The surface this nanobody covers is mostly helical: a small hydrophobic patch of leucine, valine and methionine, bordered by aspartates and glutamates. It belongs to an acyl carrier protein from Metakinetoplastina. Nothing here is measured; every structure and binding effect is a computational prediction.

Target sequence: MLRVAPRAAVVLAASHRCYADHSESATRSGQYLLNKDDVLTRVLEVVKNFEKVDAAKVTPESHFINDLGLDSLDVVEVVMALEQEFILDIPDHDAEKIQSIQDAVEYIAQNPMSK

Starting nanobody: QVQLQESGGGLVQAGGSLRLSCAASGSTFGIVAMGWYRQAPGKEREFVAAIMWSGSTNYADSVKGRFTISRDNAKNTVYLQMNSLKPEDTAVYYCAVVLRSYGGERYWGQGTQVTVSS

The predicted pose of the binder on its target:
């Protein structure tokens, strides 16, 4: 007789997936997640308003250090400004991975605590 | 408020070494990054090295391979080991820290003079 572990995780995932499938657009913005285009707009505005940044150089793909001329402590300050904008507490290991506008948008958009 | 005290500067011959220290005191809770900058007379302050949230380090291209930043968390102290010094390394070296409060505040030390003679 094969021992079969309870499939609670499988049942939950199937229920969640089934429920979410017919409301894809609403799910992204409706229950737990901000609209990604709105996140991009707000991230761009925070970065463009950072004192050291030339707003004309900022694109959705800009790398903070390589493209915008920021140094490592500047990047820390940018990430903290993003924490204030979205009312987030970004753990240190996640904050270190945010090196570009795109990185910031991806992290913030998929974080259910973002406001 | 946090206070930063740099030490270890001085006069050294080209090719020599110096070790800078920066001790943080006062309201040091929430330090998330520490770094070194330098400023030669008549020039803008420029980035030298930083040690980040995870202990990761970053260096300006002009000092890579010669300078090493390290940190003693128990003492809230950051160090800059400067080897193979060149006359262009001559500057006032400033310690900086970023605290987590209010979206990150940066604080600066008073600076320590490093002079590299040929």
């Amino acid at each position: 007789m094969l021992r079969v572990a309870p499939r609670a995780a499988v049942v939950l995932a199937a229920s969640h997936r089934c429920y979410a499938d017919h409301s894809e657009s609403a799910t992204r913005s409706g229950q737990y997640l901000l609209n990604k285009d709105d996140v991009l707009t707000r991230v761009l505005e925070v970065v463009k308003n950072f004192e050291k940044v030339d707003a004309a150089k900022v694109t959705p793909e800009s790398h903070f250090i390589n493209d915008l001329g920021l140094d490592s402590l500047d990047v820390v300050e940018v990430v903290m400004a993003l924490e204030q904008e979205f009312i987030l507490d970004i753990p240190d290991h996640d904050a270190e991975k945010i090196q570009s506008i795109q990185d910031a948008v991806e992290y913030i958009a998929q974080n259910p605590m973002s406001k | 408020q946090v206070q930063l005290q740099e030490s270890g500067g001085g006069l050294v011959q080209a090719g020599g070494s110096l070790r800078l220290s920066c001790a943080a005191s006062g309201s040091t809770f929430g330090i998330v990054a520490m770094g070194w900058y330098r400023q030669a007379p008549g020039k803008e302050r420029e980035f030298v090295a930083a040690i980040m949230w995870s202990g990761s380090t970053n260096y300006a291209d002009s000092v890579k391979g010669r300078f090493t930043i390290s940190r003693d968390n128990a003492k809230n102290t950051v160090y800059l080991q400067m080897n193979s010094l060149k006359p262009e390394d001559t500057a006032v070296y400033y310690c900086a820290v970023v605290l987590r409060s209010y979206g990150g505040e940066r604080y600066w030390g008073q600076g320590t003079q490093v002079t590299v003679s040929s």

Numbering is sequential along each chain, with no antibody scheme. At the outset, binder Val32, Ala33, Met52 and Val98 cover the patch formed by target Leu73, Val76 and Met80, while Arg100 and Arg106 in CDR3 pair with its acidic border. Each mutant is built on the current lead, initially this starting design.

With Ala33 to Leu, Val98 to Ile, Tyr102 to Arg and Arg106 to Lys, the binder's predicted affinity falls sharply. Ala33 and Val98 originally rest against target Leu73, and Arg106 pairs with target Asp71, Asp74 and Glu77. Crowding around Leu73 is conceivable, but the mutant cannot be placed reliably, so the cause stays open.

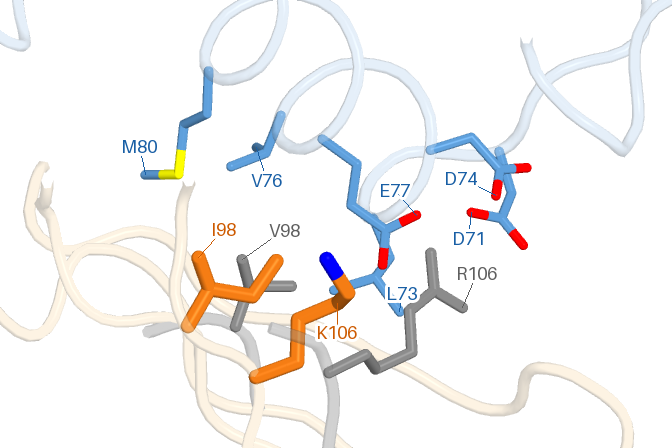
Arg106 to Lys and Val98 to Ile, with old side chains gray, new ones orange, and target residues including Leu73, Asp74 and Glu77 blue. Throughout, dashed lines are the polar contacts of just the one model drawn; the text counts only contacts that most of the models share.

For Ser54 to Arg in CDR2, the computed effect on binding is unfavorable. The serine's hydrogen bond to target Glu96 gives way to packing and a salt bridge with target Asp92, and binder Ala33 slips from target Leu73 to Val76. The new charge pair apparently does not repay what is lost.

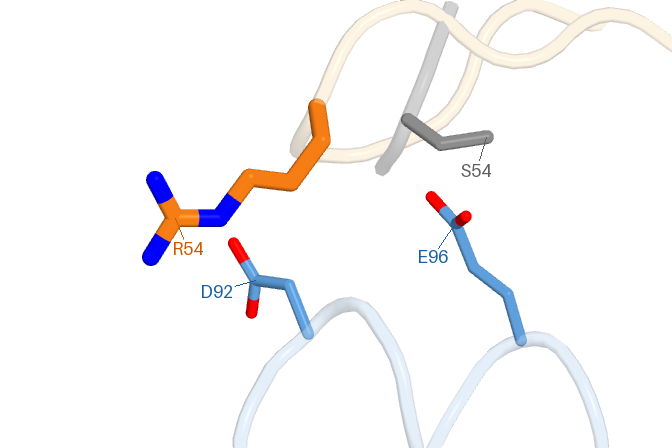
Ser54 to Arg beside target Asp92 and Glu96.

Taken as a set, Met52 to His, Val98 to Arg, Arg100 to Phe and Gly103 to Tyr are predicted to strongly disfavor binding. They replace hydrophobic side chains over target Val76 with polar ones and remove the charge that pairs with target Glu83 and Asp92. Either could hurt, but there is no trustworthy complex to inspect.

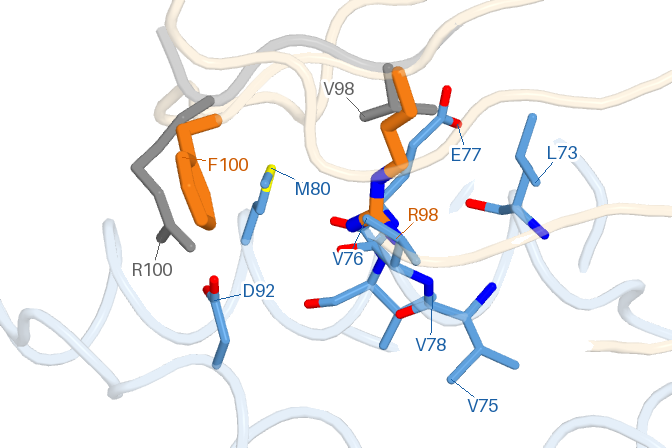
Arg100 to Phe and Val98 to Arg, laid onto the earlier design's pose, near target Val76, Met80 and Asp92.

As I read the prediction, combining Met34 to Thr, Val98 to Met, Gly103 to Phe and Gly104 to Leu is close to a non-event for binding. Met98 extends to target Met80, and Leu104 settles against target Met80, Ala81 and Gln84, while Thr34 and Phe103 hardly engage. Backbone hydrogen bonds appear elsewhere, but binder Met52 leaves target Ser72 and Val76, and binder Ser56 releases target Glu96. Gains and losses may cancel, and the substitutions are not kept.

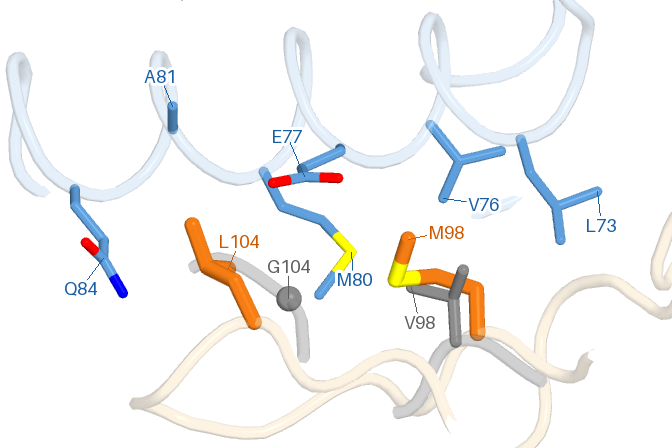
Val98 to Met and Gly104 to Leu with target Val76, Met80, Ala81 and Gln84.

Here's what Val98 to Phe does to this binder: it greatly lowers predicted affinity. Valine sits against target Leu73, Val76 and Glu77; the ring reaches Met80 but abandons Leu73. Binder Tyr37 and Ala50 take over from Ala33 on that leucine, and Arg106 loses its salt bridge to target Asp71. A rigid ring may be too bulky for this central spot.

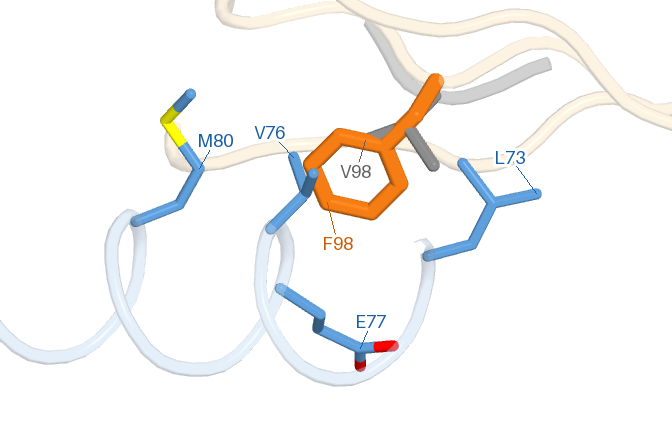
Val98 to Phe among target Leu73, Val76, Glu77 and Met80.

With Gly35 to Arg in CDR1, modelled affinity drops steeply. The glycine just grazes target Leu73, and the mutant finds no convincing way to dock. A long, charged side chain probably has little room beside that hydrophobic residue.

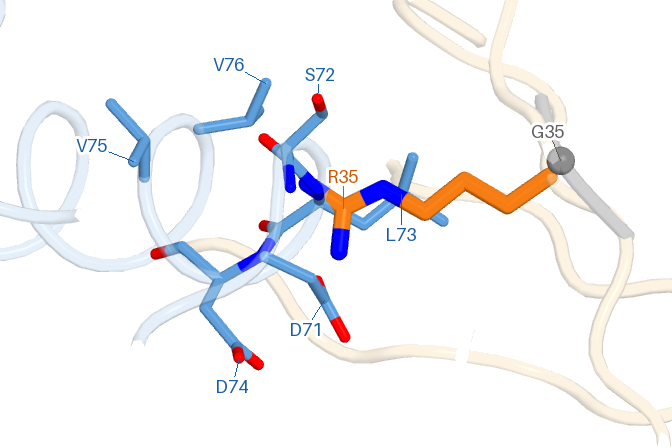
Gly35 to Arg, laid onto the earlier design's pose, near target Asp71, Leu73 and Asp74.

For Ser54 to Thr, Asn58 to Ser, Arg100 to Phe and Tyr102 to Met, the predicted effect is very unfavorable. Thr54 still hydrogen-bonds to target Glu96, Ser58 bonds to target Ser72, and Met102 stays peripheral. Phe100 retains target Met80 and meets Arg7, but the salt bridges to Glu83 and Asp92 vanish and the binder shifts. The lost charge is a reasonable suspect, though it is not tested alone.

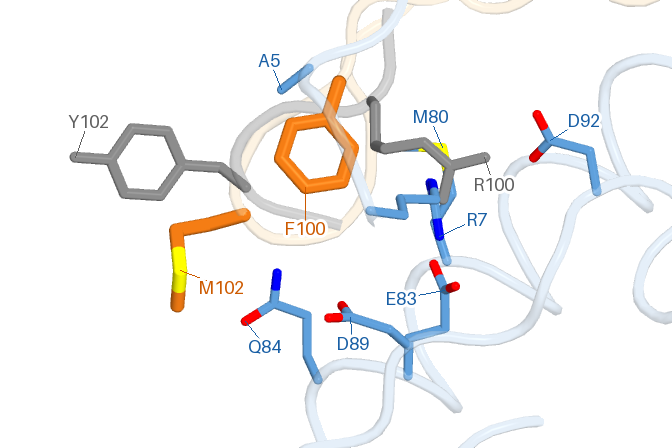
Arg100 to Phe and Tyr102 to Met with target Arg7, Met80, Glu83, Gln84 and Asp92.

Together, Ser54 to Tyr, Leu99 to Asn, Gly104 to Arg and Arg106 to Glu appear in the model to disfavor binding heavily. Glu106 disengages, as expected of an acid facing acids, although Arg104 takes over the pairing with target Asp74 and Glu77. Tyr54 trades the hydrogen bond to target Glu96 for contact with Asp92, and Asn99 remains marginal. Relocating the positive charge is not enough in this combination.

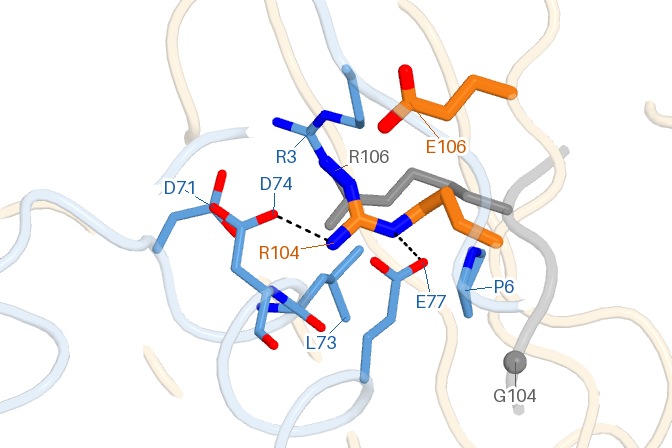
Gly104 to Arg and Arg106 to Glu near target Asp71, Asp74 and Glu77, with the old binder laid onto the new pose.

The way I see it, Arg106 to Leu is a loss for predicted binding. Leucine still leans on target Glu77 and makes a backbone hydrogen bond to it, but cannot form arginine's salt bridges to Asp71, Asp74 and Glu77. This single substitution suggests that the acidic cluster rewards charge beyond mere contact.

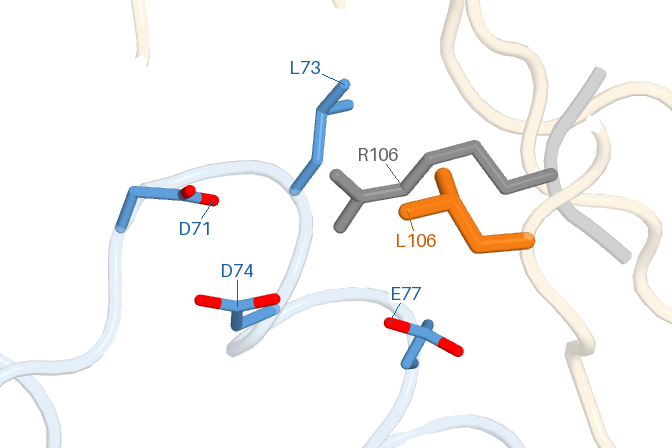
Arg106 to Leu facing target Asp71, Leu73, Asp74 and Glu77.

Here's what Met52 to Trp, Val98 to Phe, Arg100 to Ile and Gly104 to Thr do: they cut expected affinity severely. Large rings replace side chains that lie on target Val76, and the partner of target Glu83 disappears. No dependable arrangement emerges to explain the result, though Phe98 is already costly alone.

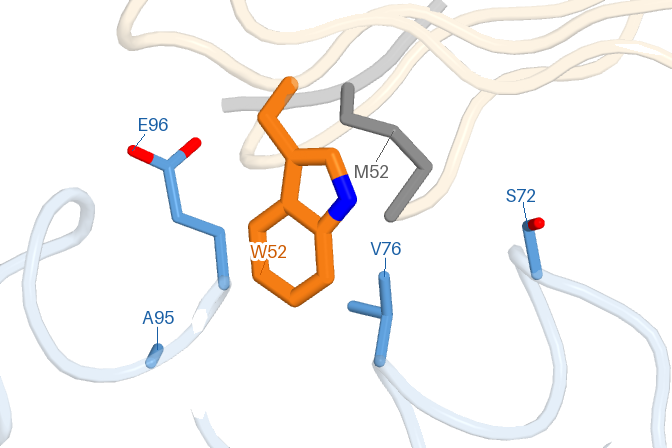
Met52 to Trp near target Ser72, Val76, Ala95 and Glu96.

With Trp53 to Arg in CDR2, predicted affinity rises. Tryptophan only rests against target Asp92, whereas arginine forms a salt bridge with it. Binder Arg100 gives up that aspartate but keeps target Glu83, so the benefit may come from each acid having its own partner. This mutant becomes the current lead.

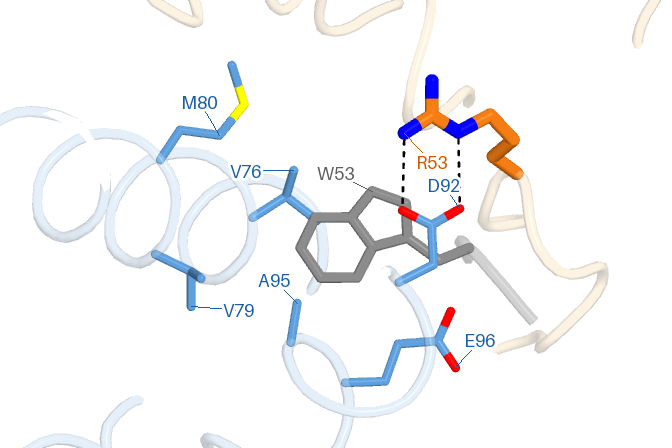
Trp53 to Arg with target Met80, Asp92 and Glu96.

The computed effect of Arg106 to Gln on binding is unfavorable. In the current lead, the arginine lies along target Leu73 and Glu77 and pairs with Asp74 and Glu77. Glutamine holds only Glu77, through packing and a hydrogen bond. Like leucine, this neutral replacement seems unable to make up for the charge.

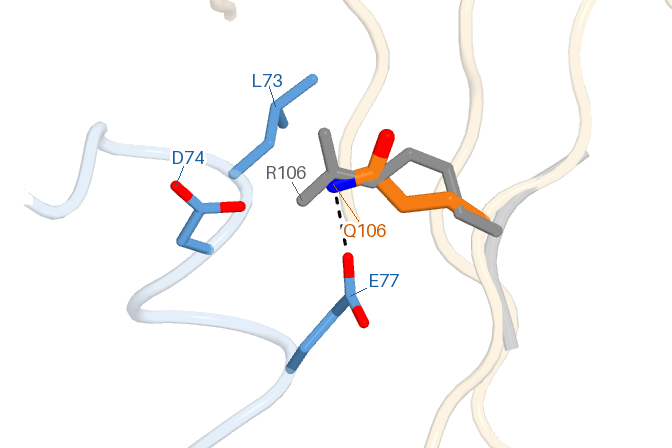
Arg106 to Gln near target Leu73, Asp74 and Glu77, with the old binder laid onto the new pose.

As a group, Asn58 to Gly, Arg100 to Tyr, Gly104 to Asp and Arg106 to Lys are predicted to weaken binding greatly. Lys106 preserves the arginine's contacts, but Gly58 loses the hydrogen bond to target Ser72, and Tyr100 keeps target Met80 without the bridge to Glu83. Asp104 also brings a negative charge near target Glu77. Any of these could contribute.

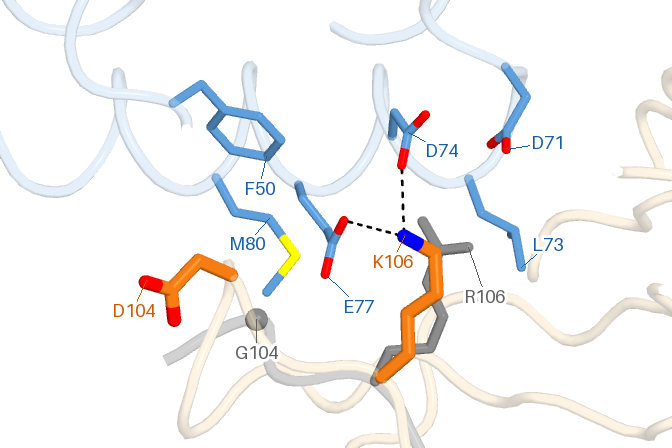
Arg106 to Lys and Gly104 to Asp with target Leu73, Asp74, Glu77 and Met80.

To my eye, Val98 to Ser is essentially a non-event for modelled binding. Serine gives up contact with target Leu73, Val76 and Met80 but stays on Glu77 and hydrogen-bonds to it, while binder Val32 picks up target Val76. These gains may offset the lost hydrophobic contact. The current lead keeps its valine.

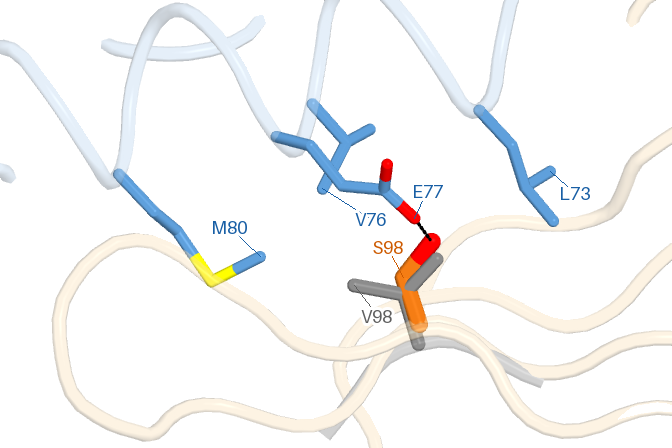
Val98 to Ser among target Leu73, Val76, Glu77 and Met80.

Here's what Ala33 to Met in CDR1 does: it lowers predicted affinity. Methionine keeps target Leu73 and Val76 and adds Ser72, and binder Arg100 gains a bridge to target Asp89. However, binder Met52 loses its hold on target Ser72 and Val76, suggesting that the longer side chain displaces its neighbor.

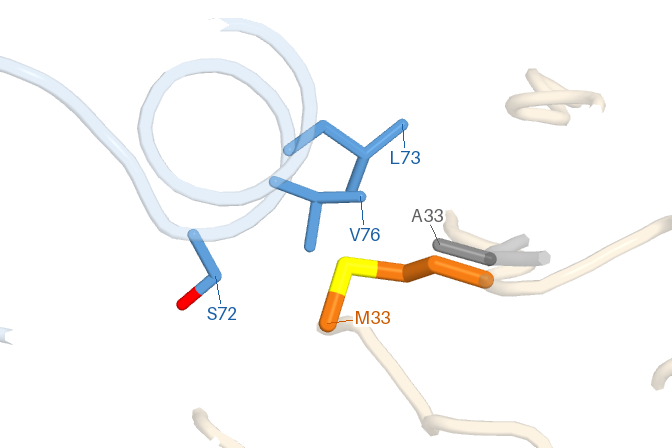
Ala33 to Met beside target Ser72, Leu73 and Val76.

With Phe29 to Ser, Ala33 to Ile, Met52 to Phe and Gly104 to Ala, computed affinity goes up. Ile33 covers target Ser72, Leu73 and Val76, as methionine does, but its neighbor, now Phe52, stays on target Val76 and Glu96. Ala104 nestles against target Glu77 and Met80, which glycine only brushes, and position 29 makes no lasting contact either way. A snugger fit over the patch is plausible, though no single substitution can claim the credit. All four pass into the current lead.

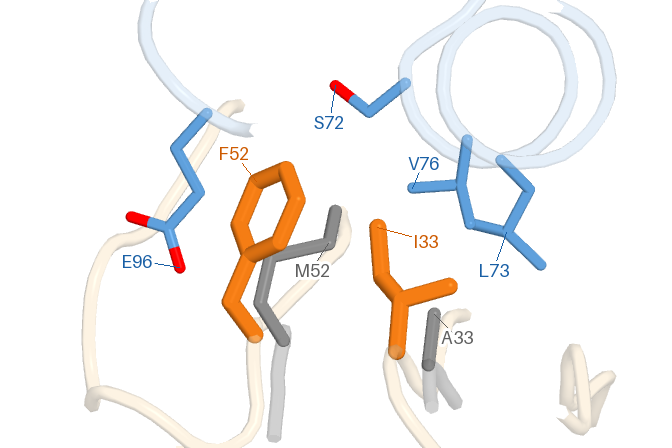
Met52 to Phe and Ala33 to Ile with target Ser72, Leu73, Val76 and Glu96.

For Val98 to Ile, Tyr102 to Asn, Gly103 to Asn and Arg106 to Lys, the expected effect on binding is unfavorable. Ile98 and Lys106 retain their predecessors' partners, Asn102 makes a backbone hydrogen bond to target Gln84, and Asn103 stays at the fringe. Yet Lys106 approaches the like charge of target Lys52, and binder Val32 loses target Val76. These are possible causes, but the contacts do not settle it.

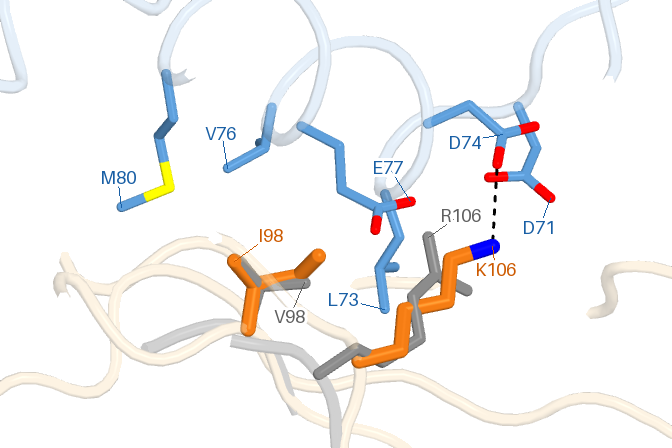
Val98 to Ile and Arg106 to Lys near target Leu73, Asp74 and Glu77, with the old binder laid onto the new pose.

Taken on its own, Gly103 to Ala appears roughly binding-neutral in the prediction. Glycine skims target Met80 and Gln84, and alanine skims only Gln84. Binder Tyr102 gains a backbone hydrogen bond to that glutamine without evident benefit, and the substitution is not carried forward.

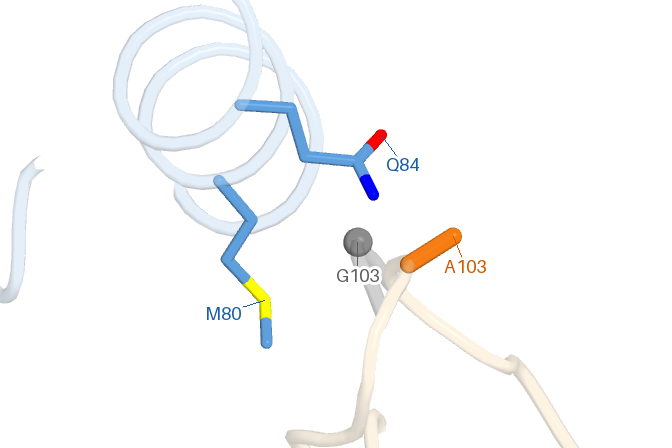
Gly103 to Ala beside target Met80 and Gln84.

The best design overall carries Phe29 to Ser, Ala33 to Ile, Met52 to Phe, Trp53 to Arg and Gly104 to Ala. It is predicted to bind far better than the starting nanobody, with a confidently modelled interface.

Final sequence: QVQLQESGGGLVQAGGSLRLSCAASGSTSGIVIMGWYRQAPGKEREFVAAIFRSGSTNYADSVKGRFTISRDNAKNTVYLQMNSLKPEDTAVYYCAVVLRSYGAERYWGQGTQVTVSS

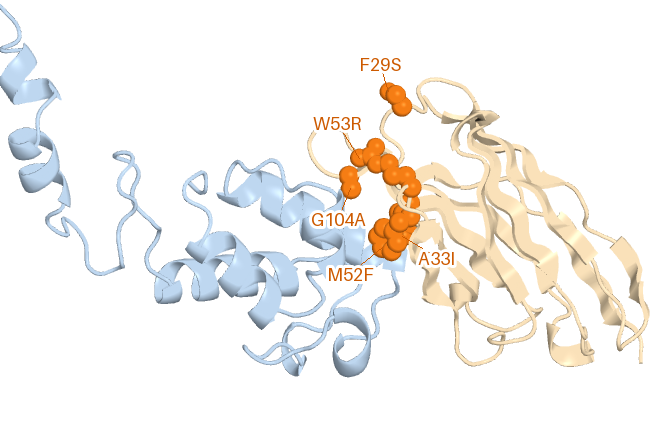
The whole final complex, with the target pale blue, the binder pale orange and side chains that differ from the start as orange spheres.

For this target, the predictions favor a closely fitted hydrophobic center. Binder Val32, Ile33, Phe52, Val98 and Ala104 together cover target Leu73, Val76 and Met80, and positions 33 and 52 seem best chosen as a pair. Around them, framework Tyr37 and Phe47 hold the region of target Asp71, and short polar side chains supply hydrogen bonds: Ser54 and Ser56 to target Glu96, and Asn58 to target Ser72.

At the acidic border, they favor well-placed arginines: binder Arg53 for target Asp92, Arg106 for Asp74 and Glu77, and Arg100 for Glu83. Single substitutions support the first two, while the case for Arg100 rests on combined mutants. Lysine at 106 can keep the salt bridges but appears only in combinations that fare worse.

The predictions argue against neutral or acidic residues at binder position 106, phenylalanine at 98, methionine at 33 beside Met52, and arginine at 35 or 54. Even on so acidic a surface, added charge seems to help only where it has room and leaves useful hydrogen bonds and packing intact.